An arginine on an exposed strand edge gives this site its character: a long, positively charged side chain beside backbone that is free to pair with a binder. It belongs to an acyl-CoA thioesterase from *Pseudooceanicola pacificus*, one of a family of enzymes that split acyl-CoA into a free fatty acid and coenzyme A. The sequence used may be a single domain of the protein.

Target sequence: MHTHANPATPRLPSPARIARVGHIPRKGHPMTDQPGTETLRTYVQPWHCDEMGHMNVRHYLGMFDDAAFVMLAMIGHRTDENFGWADVQHTIRYLAEAERGTPVAVRSELVKLGSKSVTVLHRMFDITTGTALAEAETVTVYFDLKARKAAAIPEAYRTALEALG

The starting binder was a minibinder of 70 residues.

Starting design: GEEDRRVVVIIRRGNEVTIFHFFADGSDDLREDFRDFVRKYLEDSEKGTVRRVERYRFDDVDYIVFTLEN

In silico complex, binder last:
Amino acid sequence: MHTHANPATPRLPSPARIARVGHIPRKGHPMTDQPGTETLRTYVQPWHCDEMGHMNVRHYLGMFDDAAFVMLAMIGHRTDENFGWADVQHTIRYLAEAERGTPVAVRSELVKLGSKSVTVLHRMFDITTGTALAEAETVTVYFDLKARKAAAIPEAYRTALEALG
Amino acid sequence: GEEDRRVVVIIRRGNEVTIFHFFADGSDDLREDFRDFVRKYLEDSEKGTVRRVERYRFDDVDYIVFTLEN
């Protein structure tokens, strides 16, 4: 997880503390639906994995962070010292283990668009088998960096977010 | 300010993790305050019963981890 533009936002949680997710199913289910826009295409590298050859949960989170950053770039966000986006909530579901060497994609879909916030569902899957690996629902707030508070999302961004699907 | 404390609340149940990011100013009862928040969150969403609560502190951020029964 990451915050693109708020330096006062807390650092992401320690991977060791949140990595103790109880059970990740060995086998996932194929994705039954392909909504949204592809925001990441990558590969499970050896250094992503634990001793058993399974991707560590921290790297699932890292891939979701990357996808979210790509999404913001696609809607037109660029580095701005006055405004940014701050993640305020994530809900992550770990659906299947990802082995070393797995080609992975993320598709991101708009769930809800509020005055100052946007909710996006990111779905991660194995490109070759279609197996669903994880999901992340993220609530992100448009943020005035100088005033240090949420701000109304500009119309241009609202239009671009709606176009993502 | 200088006493501004950053809090991350993590709620774990099985294969699901929910993470909230908060700022908390100077409260010594952070654990109890967030316990009430999580209880209301769980009641509204019917997600389950708290089995364990853990608190960690890293890099000036308080992490409060609620582990729920499956």
């Amino acid at each position: 997880m990451h915050t693109h533009a708020n330096p006062a936002t807390p650092r992401l949680p320690s991977p060791a503390r949140i990595a103790r997710v109880g059970h990740i199913p060995r086998k996932g289910h194929p994705m039954t639906d392909q909504p949204g826009t592809e925001t990441l295409r990558t590969y499970v590298q050896p250094w992503h994995c634990d001793e058993m050859g399974h991707m560590n949960v921290r790297h699932y989170l890292g891939m979701f962070d990357d996808a979210a950053f790509v999404m913001l770039a696609m809607i037109g966000h660029r580095t701005d010292e006055n405004f940014g986006w701050a993640d305020v909530q994530h809900t992550i579901r770990y659906l299947a283990e990802a082995e070393r060497g797995t080609p992975v994609a993320v598709r991101s879909e708009l769930v809800k668009l509020g005055s100052k916030s946007v909710t996006v569902l990111h779905r991660m899957f194995d490109i070759t088998t279609g197996t669903a690996l994880a999901e992340a629902e993220t609530v992100t707030v448009y943020f005035d960096l100088k005033a240090r508070k949420a701000a109304a999302i500009p119309e241009a961004y609202r239009t671009a977010l709606e176009a993502l699907g | 300010g200088e006493e501004d404390r950053r809090v991350v609340v993590i709620i774990r149940r099985g294969n699901e993790v929910t993470i909230f990011h908060f700022f908390a100013d100077g409260s010594d009862d952070l654990r109890e305050d967030f316990r009430d928040f999580v209880r209301k969150y769980l009641e509204d969403s019917e997600k389950g019963t708290v089995r364990r609560v853990e608190r960690y502190r890293f890099d000036d951020v308080d992490y409060i981890v609620f582990t729920l029964e499956n």

The arginine is the target's Arg93. In the starting design, strand 2 of the binder ran along the target strand holding Val88 to Tyr94, with backbone hydrogen bonds from the binder's Val17, Ile19 and His21 to the target's Ile92, His90 and Val88. The binder's Glu16 formed a salt bridge with Arg93, and its Val8 and Ile10 lay against the target's Pro13 and Ile18. No binding experiment supports what follows; structures and outcomes alike were computed. Each variant was compared with the incumbent, the best design up to that point, and replaced it only where stated.

## F20H/K47H

Phe20, in strand 2 of the binder, rested on the target's Gln89. Lys47, in a distant loop, had no steady contact with the target. In our computational screen, F20H/K47H was predicted to leave binding about unchanged, and the incumbent stayed. His20 still covered Gln89, and His47 touched nothing. Histidine is also a flat aromatic ring, which may be why the exchange was tolerated.

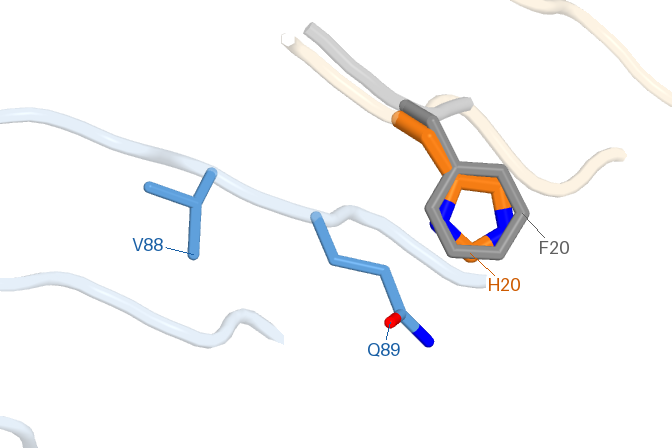
Close-up of F20H beside the target's Val88 and Gln89, with the old side chain in gray, the new one in orange and the target's residues in blue. Here and below, any dashes link polar atoms that lie close in one sampled model; the description keeps to bonds found in a majority of the models.

## E16D/Y63L

Glu16, at the start of strand 2, lay against the target's Thr91 and Arg93 and formed the salt bridge with Arg93. Tyr63, in strand 4, made only slight contact with the target's Arg11, Pro13 and Ser14. Predicted affinity following E16D/Y63L turned out far lower, and the incumbent was kept. The model gave no reliable placement for either new side chain. Aspartate keeps the charge but is shorter, so it may have reached Arg93 less well; the share due to Y63L is unknown.

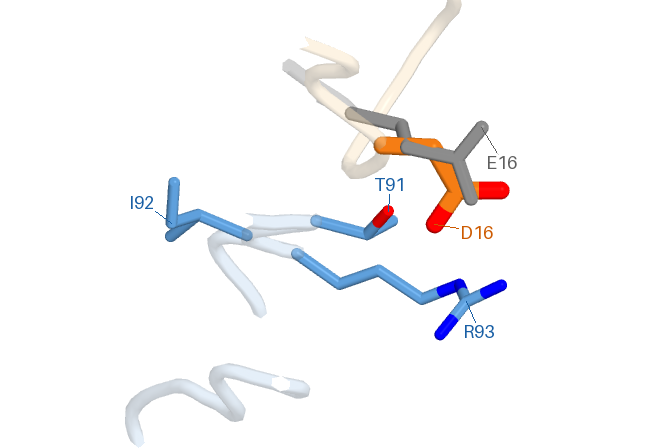
Close-up of E16D, laid onto the earlier design's pose, with the target's Thr91, Ile92 and Arg93.

## R6V/N15S/E16K

Arg6, in a binder loop, had no steady target contact. Asn15, in the loop before strand 2, bonded to the backbone of the target's Tyr94 through both its own backbone and its side chain. Glu16 held Arg93 as before. As for R6V/N15S/E16K, the binder was predicted to end up binding worse, so the incumbent stood. The new contacts could not be read with confidence. Lysine carries the same charge as Arg93, and repulsion between them probably contributed.

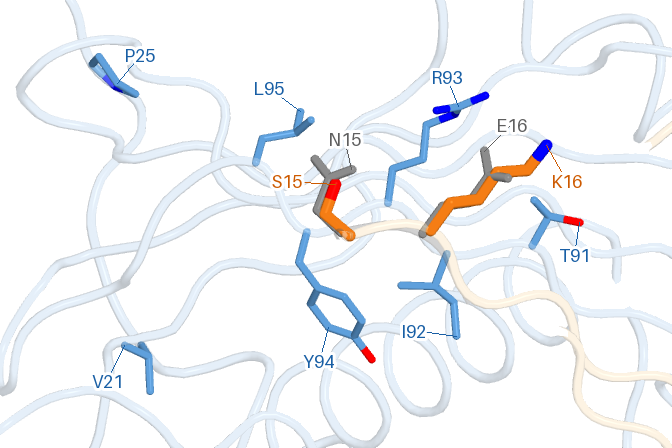
Close-up of N15S and E16K near the target's Arg93 and Tyr94, with Val21, Pro25, Thr91, Ile92 and Leu95 also drawn.

## R6L/N15A/E16D

The same three binder positions changed again: Arg6 without a steady contact, Asn15 bonded to the target's Tyr94, and Glu16 paired with Arg93. The R6L/N15A/E16D variant was expected to bind the target much less tightly than the incumbent, which was retained. Its interface was not modelled reliably. Alanine has no side-chain group able to hydrogen-bond to Tyr94, a likely loss on top of the shorter acid at position 16, though the mutations were not separated.

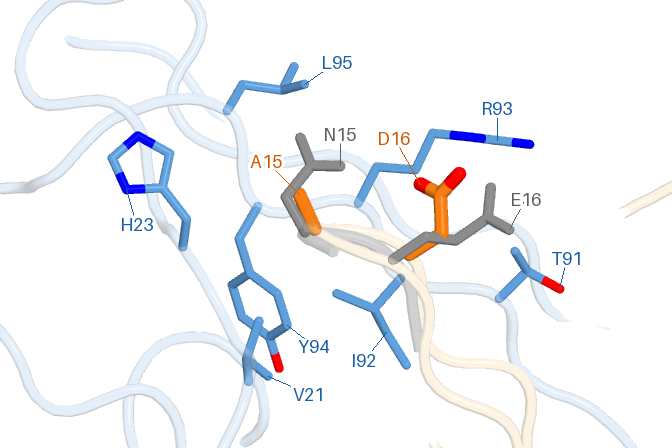
Close-up of N15A and E16D, laid onto the earlier design's pose, near the target's Arg93 and Tyr94, with Val21, His23, Thr91, Ile92 and Leu95 also drawn.

## I19V/F58M

Ile19, in the middle of strand 2, shared backbone hydrogen bonds with the target's His90 and covered His90 and Ile92 with its side chain. Phe58, in strand 3, lightly met the target's Ser14. Once I19V/F58M was made, the interaction with the target was predicted to be undermined, and the incumbent remained. No trustworthy contacts emerged for the new residues. Valine is smaller than isoleucine and may have covered the target strand less fully, but F58M could also have played a part.

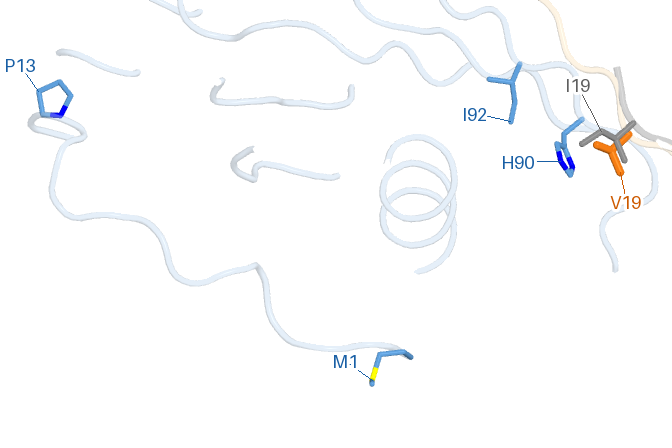
Close-up of I19V with the target's Met1, Pro13, His90 and Ile92.

## R12Y/N15Q

Arg12, in strand 1 of the binder, hydrogen-bonded through its side chain to the backbone of the target's Arg20. Asn15 made its double connection to Tyr94. R12Y/N15Q was worth a look because it was predicted to impair binding; the incumbent was unchanged. Where the new side chains settled remained uncertain. Glutamine keeps asparagine's amide but is longer, which may have suited this tight contact poorly. Tyrosine also removed the arginine's charge, so the cause stayed open.

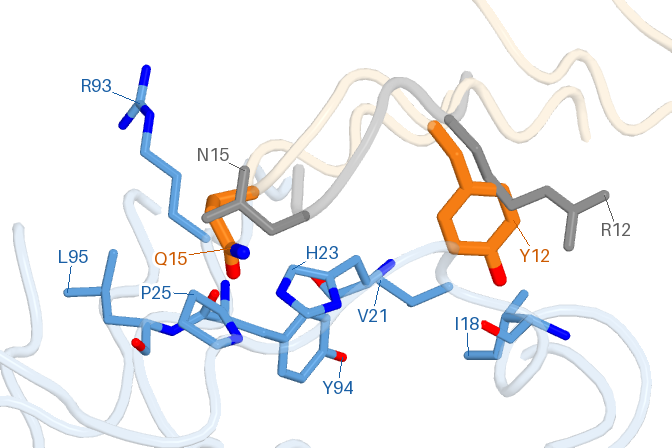
Close-up of R12Y and N15Q, laid onto the earlier design's pose, near the target's Tyr94, with Ile18, Val21, His23, Pro25, Arg93 and Leu95 also drawn.

## N15Q/F58Y/Y63F

N15Q returned with new partners. Asn15 was still bonded to the target's Tyr94, while Phe58 and Tyr63, on neighboring binder strands, brushed the target's Ser14, with Tyr63 also near Arg11 and Pro13. In our computational screen, N15Q/F58Y/Y63F was predicted to weaken binding, and the incumbent held its place. The modelled contacts were again too uncertain to interpret. The other two mutations kept an aromatic ring, so the longer amide at position 15 was a plausible, unproven cause.

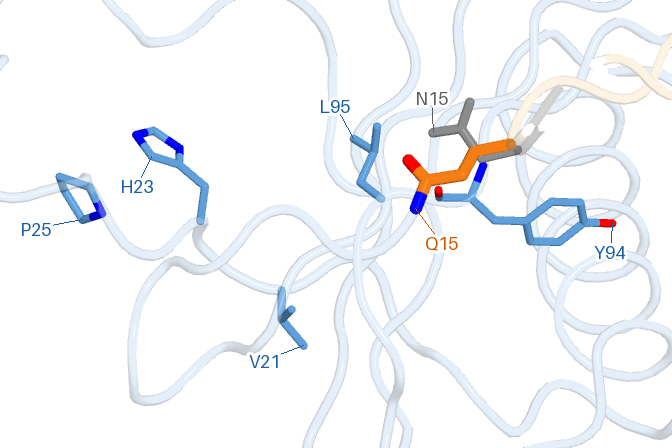
Close-up of N15Q near the target's Tyr94, with Val21, His23, Pro25 and Leu95 also drawn.

## R6E/D59L

Both residues sat in binder loops, and neither Arg6 nor Asp59 had a steady contact with the target. Predicted affinity following R6E/D59L was nonetheless far lower, leaving the incumbent in place. The new side chains could not be positioned confidently. Each mutation changed the binder's charge, but the contacts do not explain so large a drop.

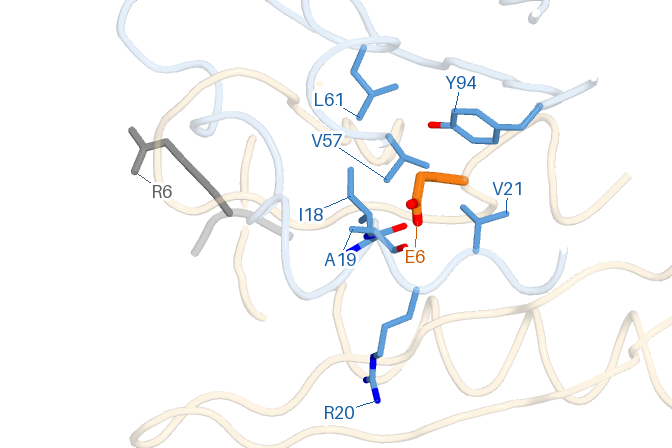
Close-up of R6E, laid onto the earlier design's pose, with the target's Ile18, Ala19, Arg20, Val21, Val57, Leu61 and Tyr94.

## G14Q/V17A/F22R

Gly14, in the loop after strand 1, came close to the target's Val21, Gly22 and His23 without firm contact. Val17, in strand 2, paired through its backbone with the target's Ile92. Phe22, farther along that strand, had no steady target contact. As for G14Q/V17A/F22R, the binder was predicted to bind worse, and the incumbent was carried on. Its new contacts were unresolved. Alanine and arginine both reduced the strand's hydrophobic character, a possible reason that does not single out either one.

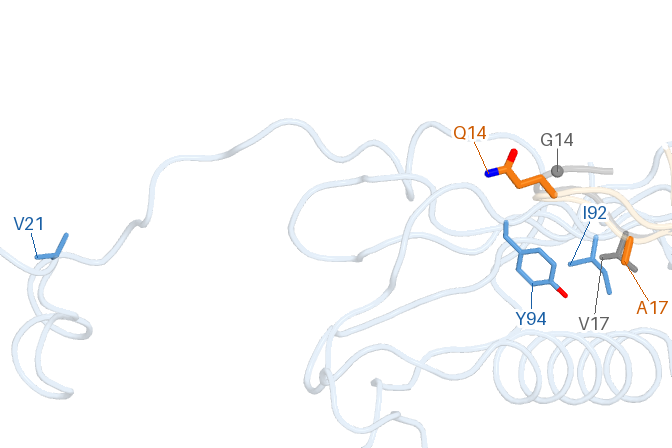
Close-up of G14Q and V17A with the target's Val21, Ile92 and Tyr94.

## D4G/R12K/E16Q

Asp4, in a binder loop, lay loosely near the target's Arg148. Arg12 held the backbone of Arg20, and Glu16 held Arg93. The D4G/R12K/E16Q variant was expected to bind the target about as well as the incumbent, which was not replaced. The pose shifted. Gly4 and Lys12 made no steady contact, while Gln16 still covered Thr91 and Arg93 and hydrogen-bonded to Arg93. Glutamine matches glutamate in length, which may have made up for the lost charge.

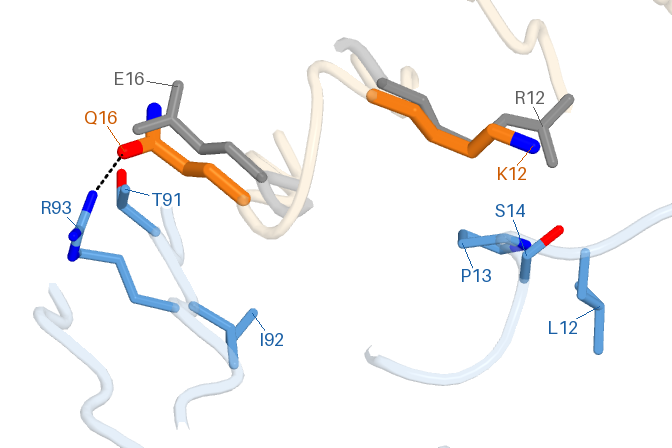
Close-up of R12K and E16Q, the old binder laid onto the new pose, with the target's Leu12, Pro13, Ser14, Thr91, Ile92 and Arg93.

## E16D/Y56W

Glu16, again paired with the target's Arg93, was shortened once more, this time alongside Tyr56, a strand 3 residue without a steady target contact. Once E16D/Y56W was made, the interaction with the target was predicted to be severely undermined, so the incumbent stayed. No dependable contacts were modelled. The shorter reach of aspartate remained the simplest explanation, although Y56W was not tested separately.

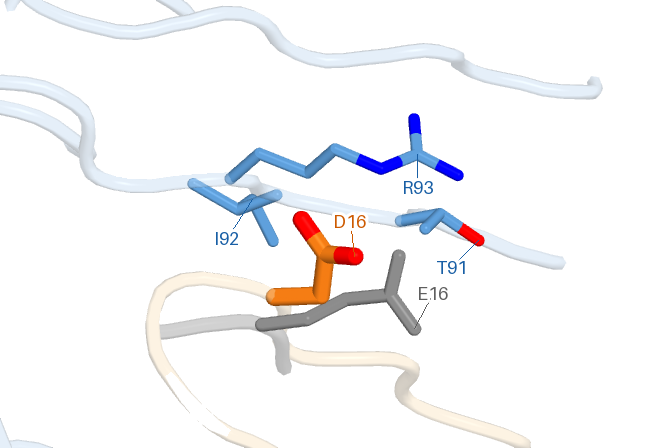
Close-up of E16D, laid onto the earlier design's pose, with the target's Thr91, Ile92 and Arg93.

## R6V/F20Y

Arg6 lacked a steady target contact, and Phe20 lay over the target's Gln89. R6V/F20Y was worth a look because it was predicted to impair binding, and the incumbent was kept. The position of Tyr20 against the target was uncertain. Tyrosine retains the ring and adds a hydroxyl, so the known contacts offer no clear reason for the loss.

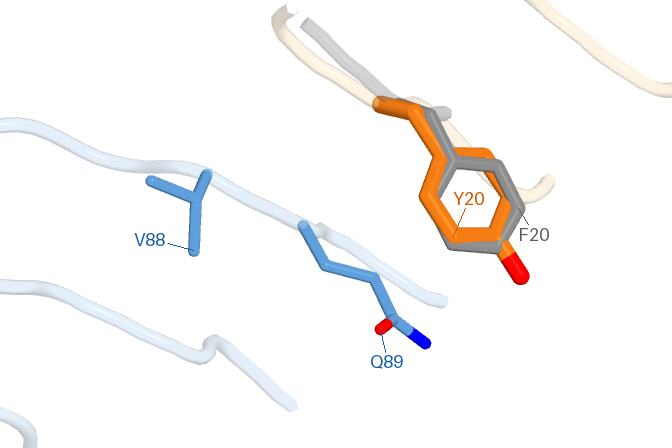
Close-up of F20Y with the target's Val88 and Gln89.

## R6D/F23Y

Arg6 and Phe23, the latter in the loop following strand 2, both lacked steady contacts with the target. In our computational screen, R6D/F23Y was predicted to strengthen binding greatly, and it became the new incumbent. The pose shifted. Tyr23 lay against the target's Ala86 and Asp87, and its side chain hydrogen-bonded to the backbone of Asp87. The binder's Asp25 gained a salt bridge with Arg148, whereas His21 no longer covered Val88. Asp6 touched nothing. Tyrosine's hydroxyl allows a hydrogen bond that phenylalanine cannot make, a likely contribution, though R6D was not isolated.

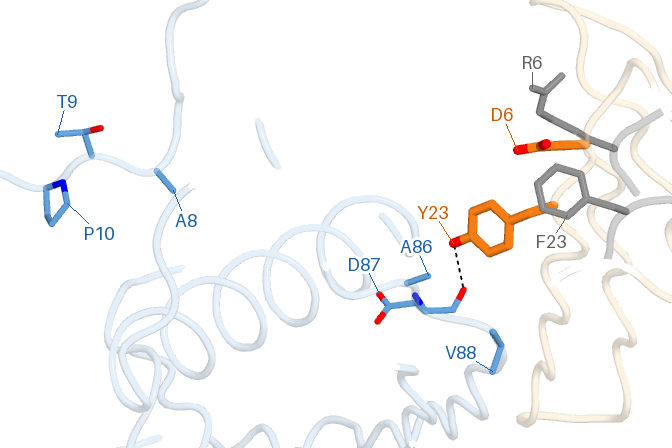
Close-up of R6D and F23Y near the target's Ala86 and Asp87, with Ala8, Thr9, Pro10 and Val88 also drawn.

## R12L/S27D

In the new incumbent's pose, Arg12 no longer had a steady target contact. Ser27, in the loop before helix 1, hydrogen-bonded through its side chain to the backbone of the target's Arg148. Predicted affinity following R12L/S27D was about unchanged, and the incumbent stayed. Asp27 now lay against Lys149 and bonded to the backbone of Ala150, while Leu12 only grazed the target. Asp6 gained a salt bridge with Arg148, but Asp25 lost its own, as did Glu16 with Arg93. These exchanges of charge contacts may have balanced out.

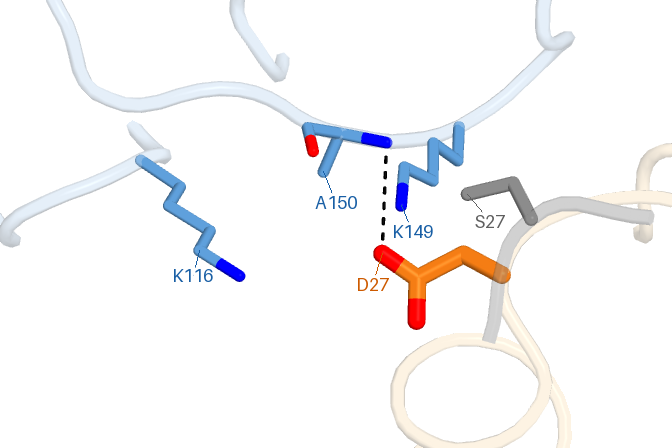
Close-up of S27D, the old binder laid onto the new pose, with the target's Lys116, Lys149 and Ala150.

## Y23P/S27D/D28P

Tyr23 held the target's Ala86 and Asp87, Ser27 held the backbone of Arg148, and Asp28, at the start of helix 1, had no steady contact. As for Y23P/S27D/D28P, the binder was predicted to end up binding worse than the incumbent, which was retained. Asp27 made the same contacts with Lys149 and Ala150 as before, but both prolines lacked steady ones. Phe34 gained Val88 while Ile19 lost its hold on His90. Proline has neither tyrosine's ring nor its hydroxyl, a probable cost at position 23.

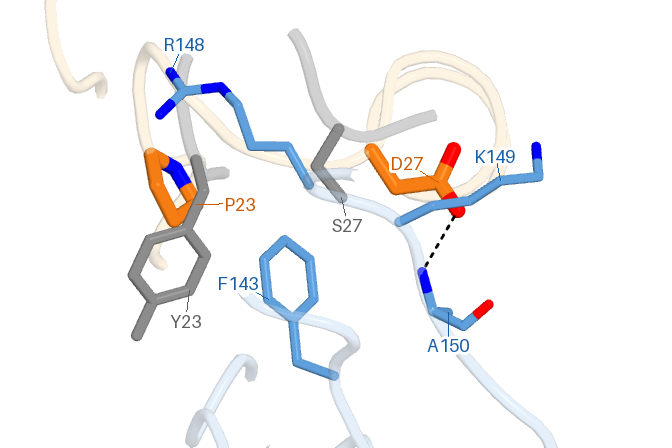
Close-up of Y23P and S27D, the old binder laid onto the new pose, with the target's Phe143, Arg148, Lys149 and Ala150.

## R12L/V65I

Arg12, in strand 1, and Val65, in strand 4, had no steady target contacts in the incumbent. The R12L/V65I variant was expected to bind the target about as well as the incumbent, so nothing was carried forward. Leu12 lay against the target's Arg20 and Ile65 against its Arg17. The binder's Arg52, however, came close to Arg20, and that pairing of like charges may have offset the added contact.

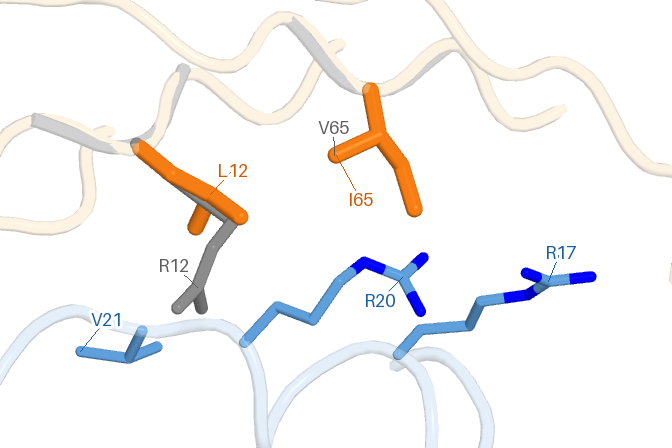
Close-up of R12L and V65I, the old binder laid onto the new pose, with the target's Arg17, Arg20 and Val21.

## S27D/D33M/F37N

Ser27 again bonded to the backbone of the target's Arg148. Asp33 and Phe37, both in helix 1 of the binder, had no steady target contacts. Once S27D/D33M/F37N was made, the interaction with the target was predicted to be strengthened, and this variant became the incumbent. Asp27 again met Lys149 and Ala150, Met33 lay against Val141, and Asn37 came loosely near Gln89. Asp29 also gained a salt bridge with Lys116. Methionine's nonpolar side chain suits Val141 better than a charged aspartate, although the three mutations' shares cannot be separated.

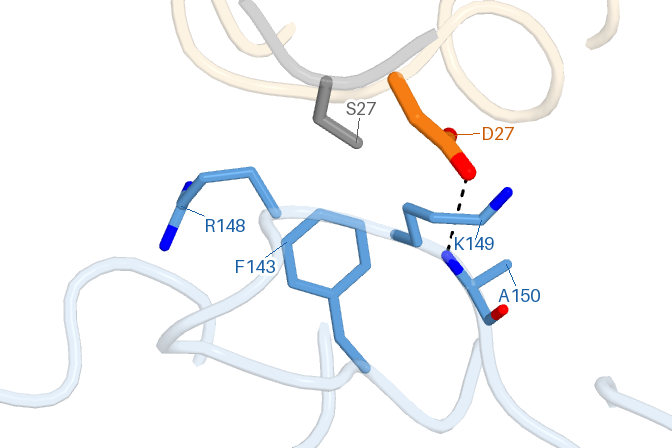
Close-up of S27D, the old binder laid onto the new pose, with the target's Phe143, Arg148, Lys149 and Ala150.

## V17T/E32K/F34L

Val17 covered the target's Val21 and paired through its backbone with Ile92. Glu32 and Phe34, in helix 1, had no steady target contacts. V17T/E32K/F34L was worth a look because it was predicted to impair binding severely, and the incumbent survived. Thr17 kept the backbone pairing but lost Val21, while Lys32 and Leu34 gained nothing. The pose shifted: Asp4 found Arg148, but Tyr23 left Asp87 and Asp25 lost contacts with Arg148. Threonine's polar hydroxyl probably suited Val21 less well, though the helix mutations may also have contributed.

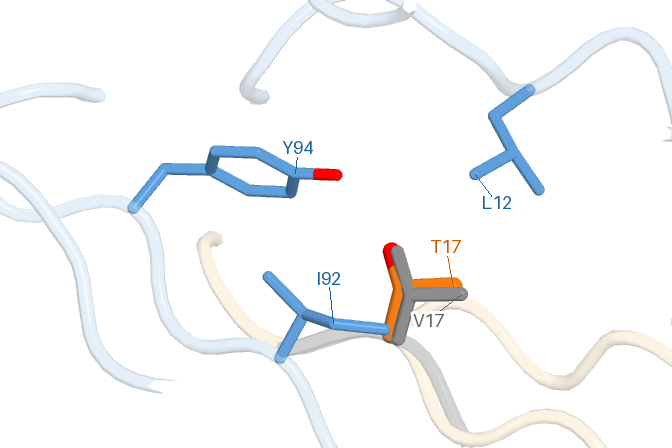
Close-up of V17T, the old binder laid onto the new pose, with the target's Leu12, Ile92 and Tyr94.

## The best design and what the site favored

The best design overall was therefore the starting binder carrying R6D, F23Y, S27D, D33M and F37N. It was predicted to bind far better than the start.

Final design: GEEDRDVVVIIRRGNEVTIFHFYADGDDDLREMFRDNVRKYLEDSEKGTVRRVERYRFDDVDYIVFTLEN

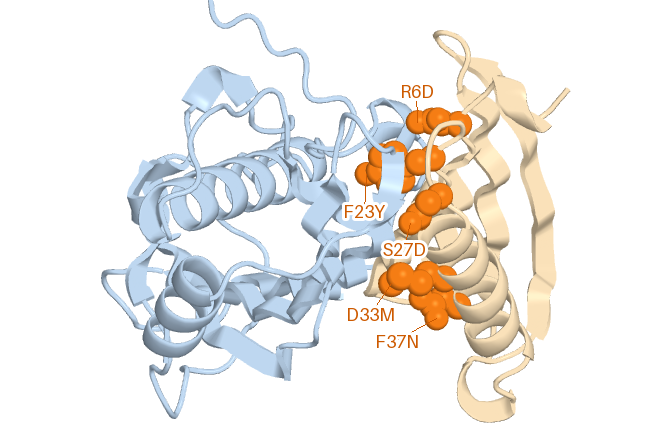
The whole final complex, with the target in pale blue, the binder in pale orange and the side chains that differ from the start as orange spheres.

The predictions favored a binder strand paired with the target's Val88 to Tyr94. Within it, position 16 seemed to need a side chain of glutamate's length: aspartate accompanied a large loss in all three of its variants and lysine a plain one, while glutamine was tolerated. Asparagine suited position 15, since serine, alanine and glutamine all appeared in weaker variants. Hydrophobic residues, valine at 17 and isoleucine at 19, were the safer choices facing Val21 and His90. An aromatic ring at position 20 covered Gln89; histidine was accepted, while the tyrosine result was confounded.

Beyond the strand, the predictions favored tyrosine at position 23, against Ala86 and Asp87, and acids at 25 and 29, near Arg148 and Lys116. Aspartate at 27 made the same contacts each time, but its variants ranged from worse to better, so its own value is unsettled. A nonpolar residue at 33 appeared to suit Val141.

The choices to avoid were a shortened or positively charged residue at 16, a polar one at 17 and proline at 23. Position 12 tolerated lysine and leucine. Position 6 was harder to read: aspartate accompanied the largest gain and glutamate a large loss, each with another mutation, and contacts do not explain the difference. Most of these lessons come from combined mutations, so they are best treated as leads for single-mutation tests.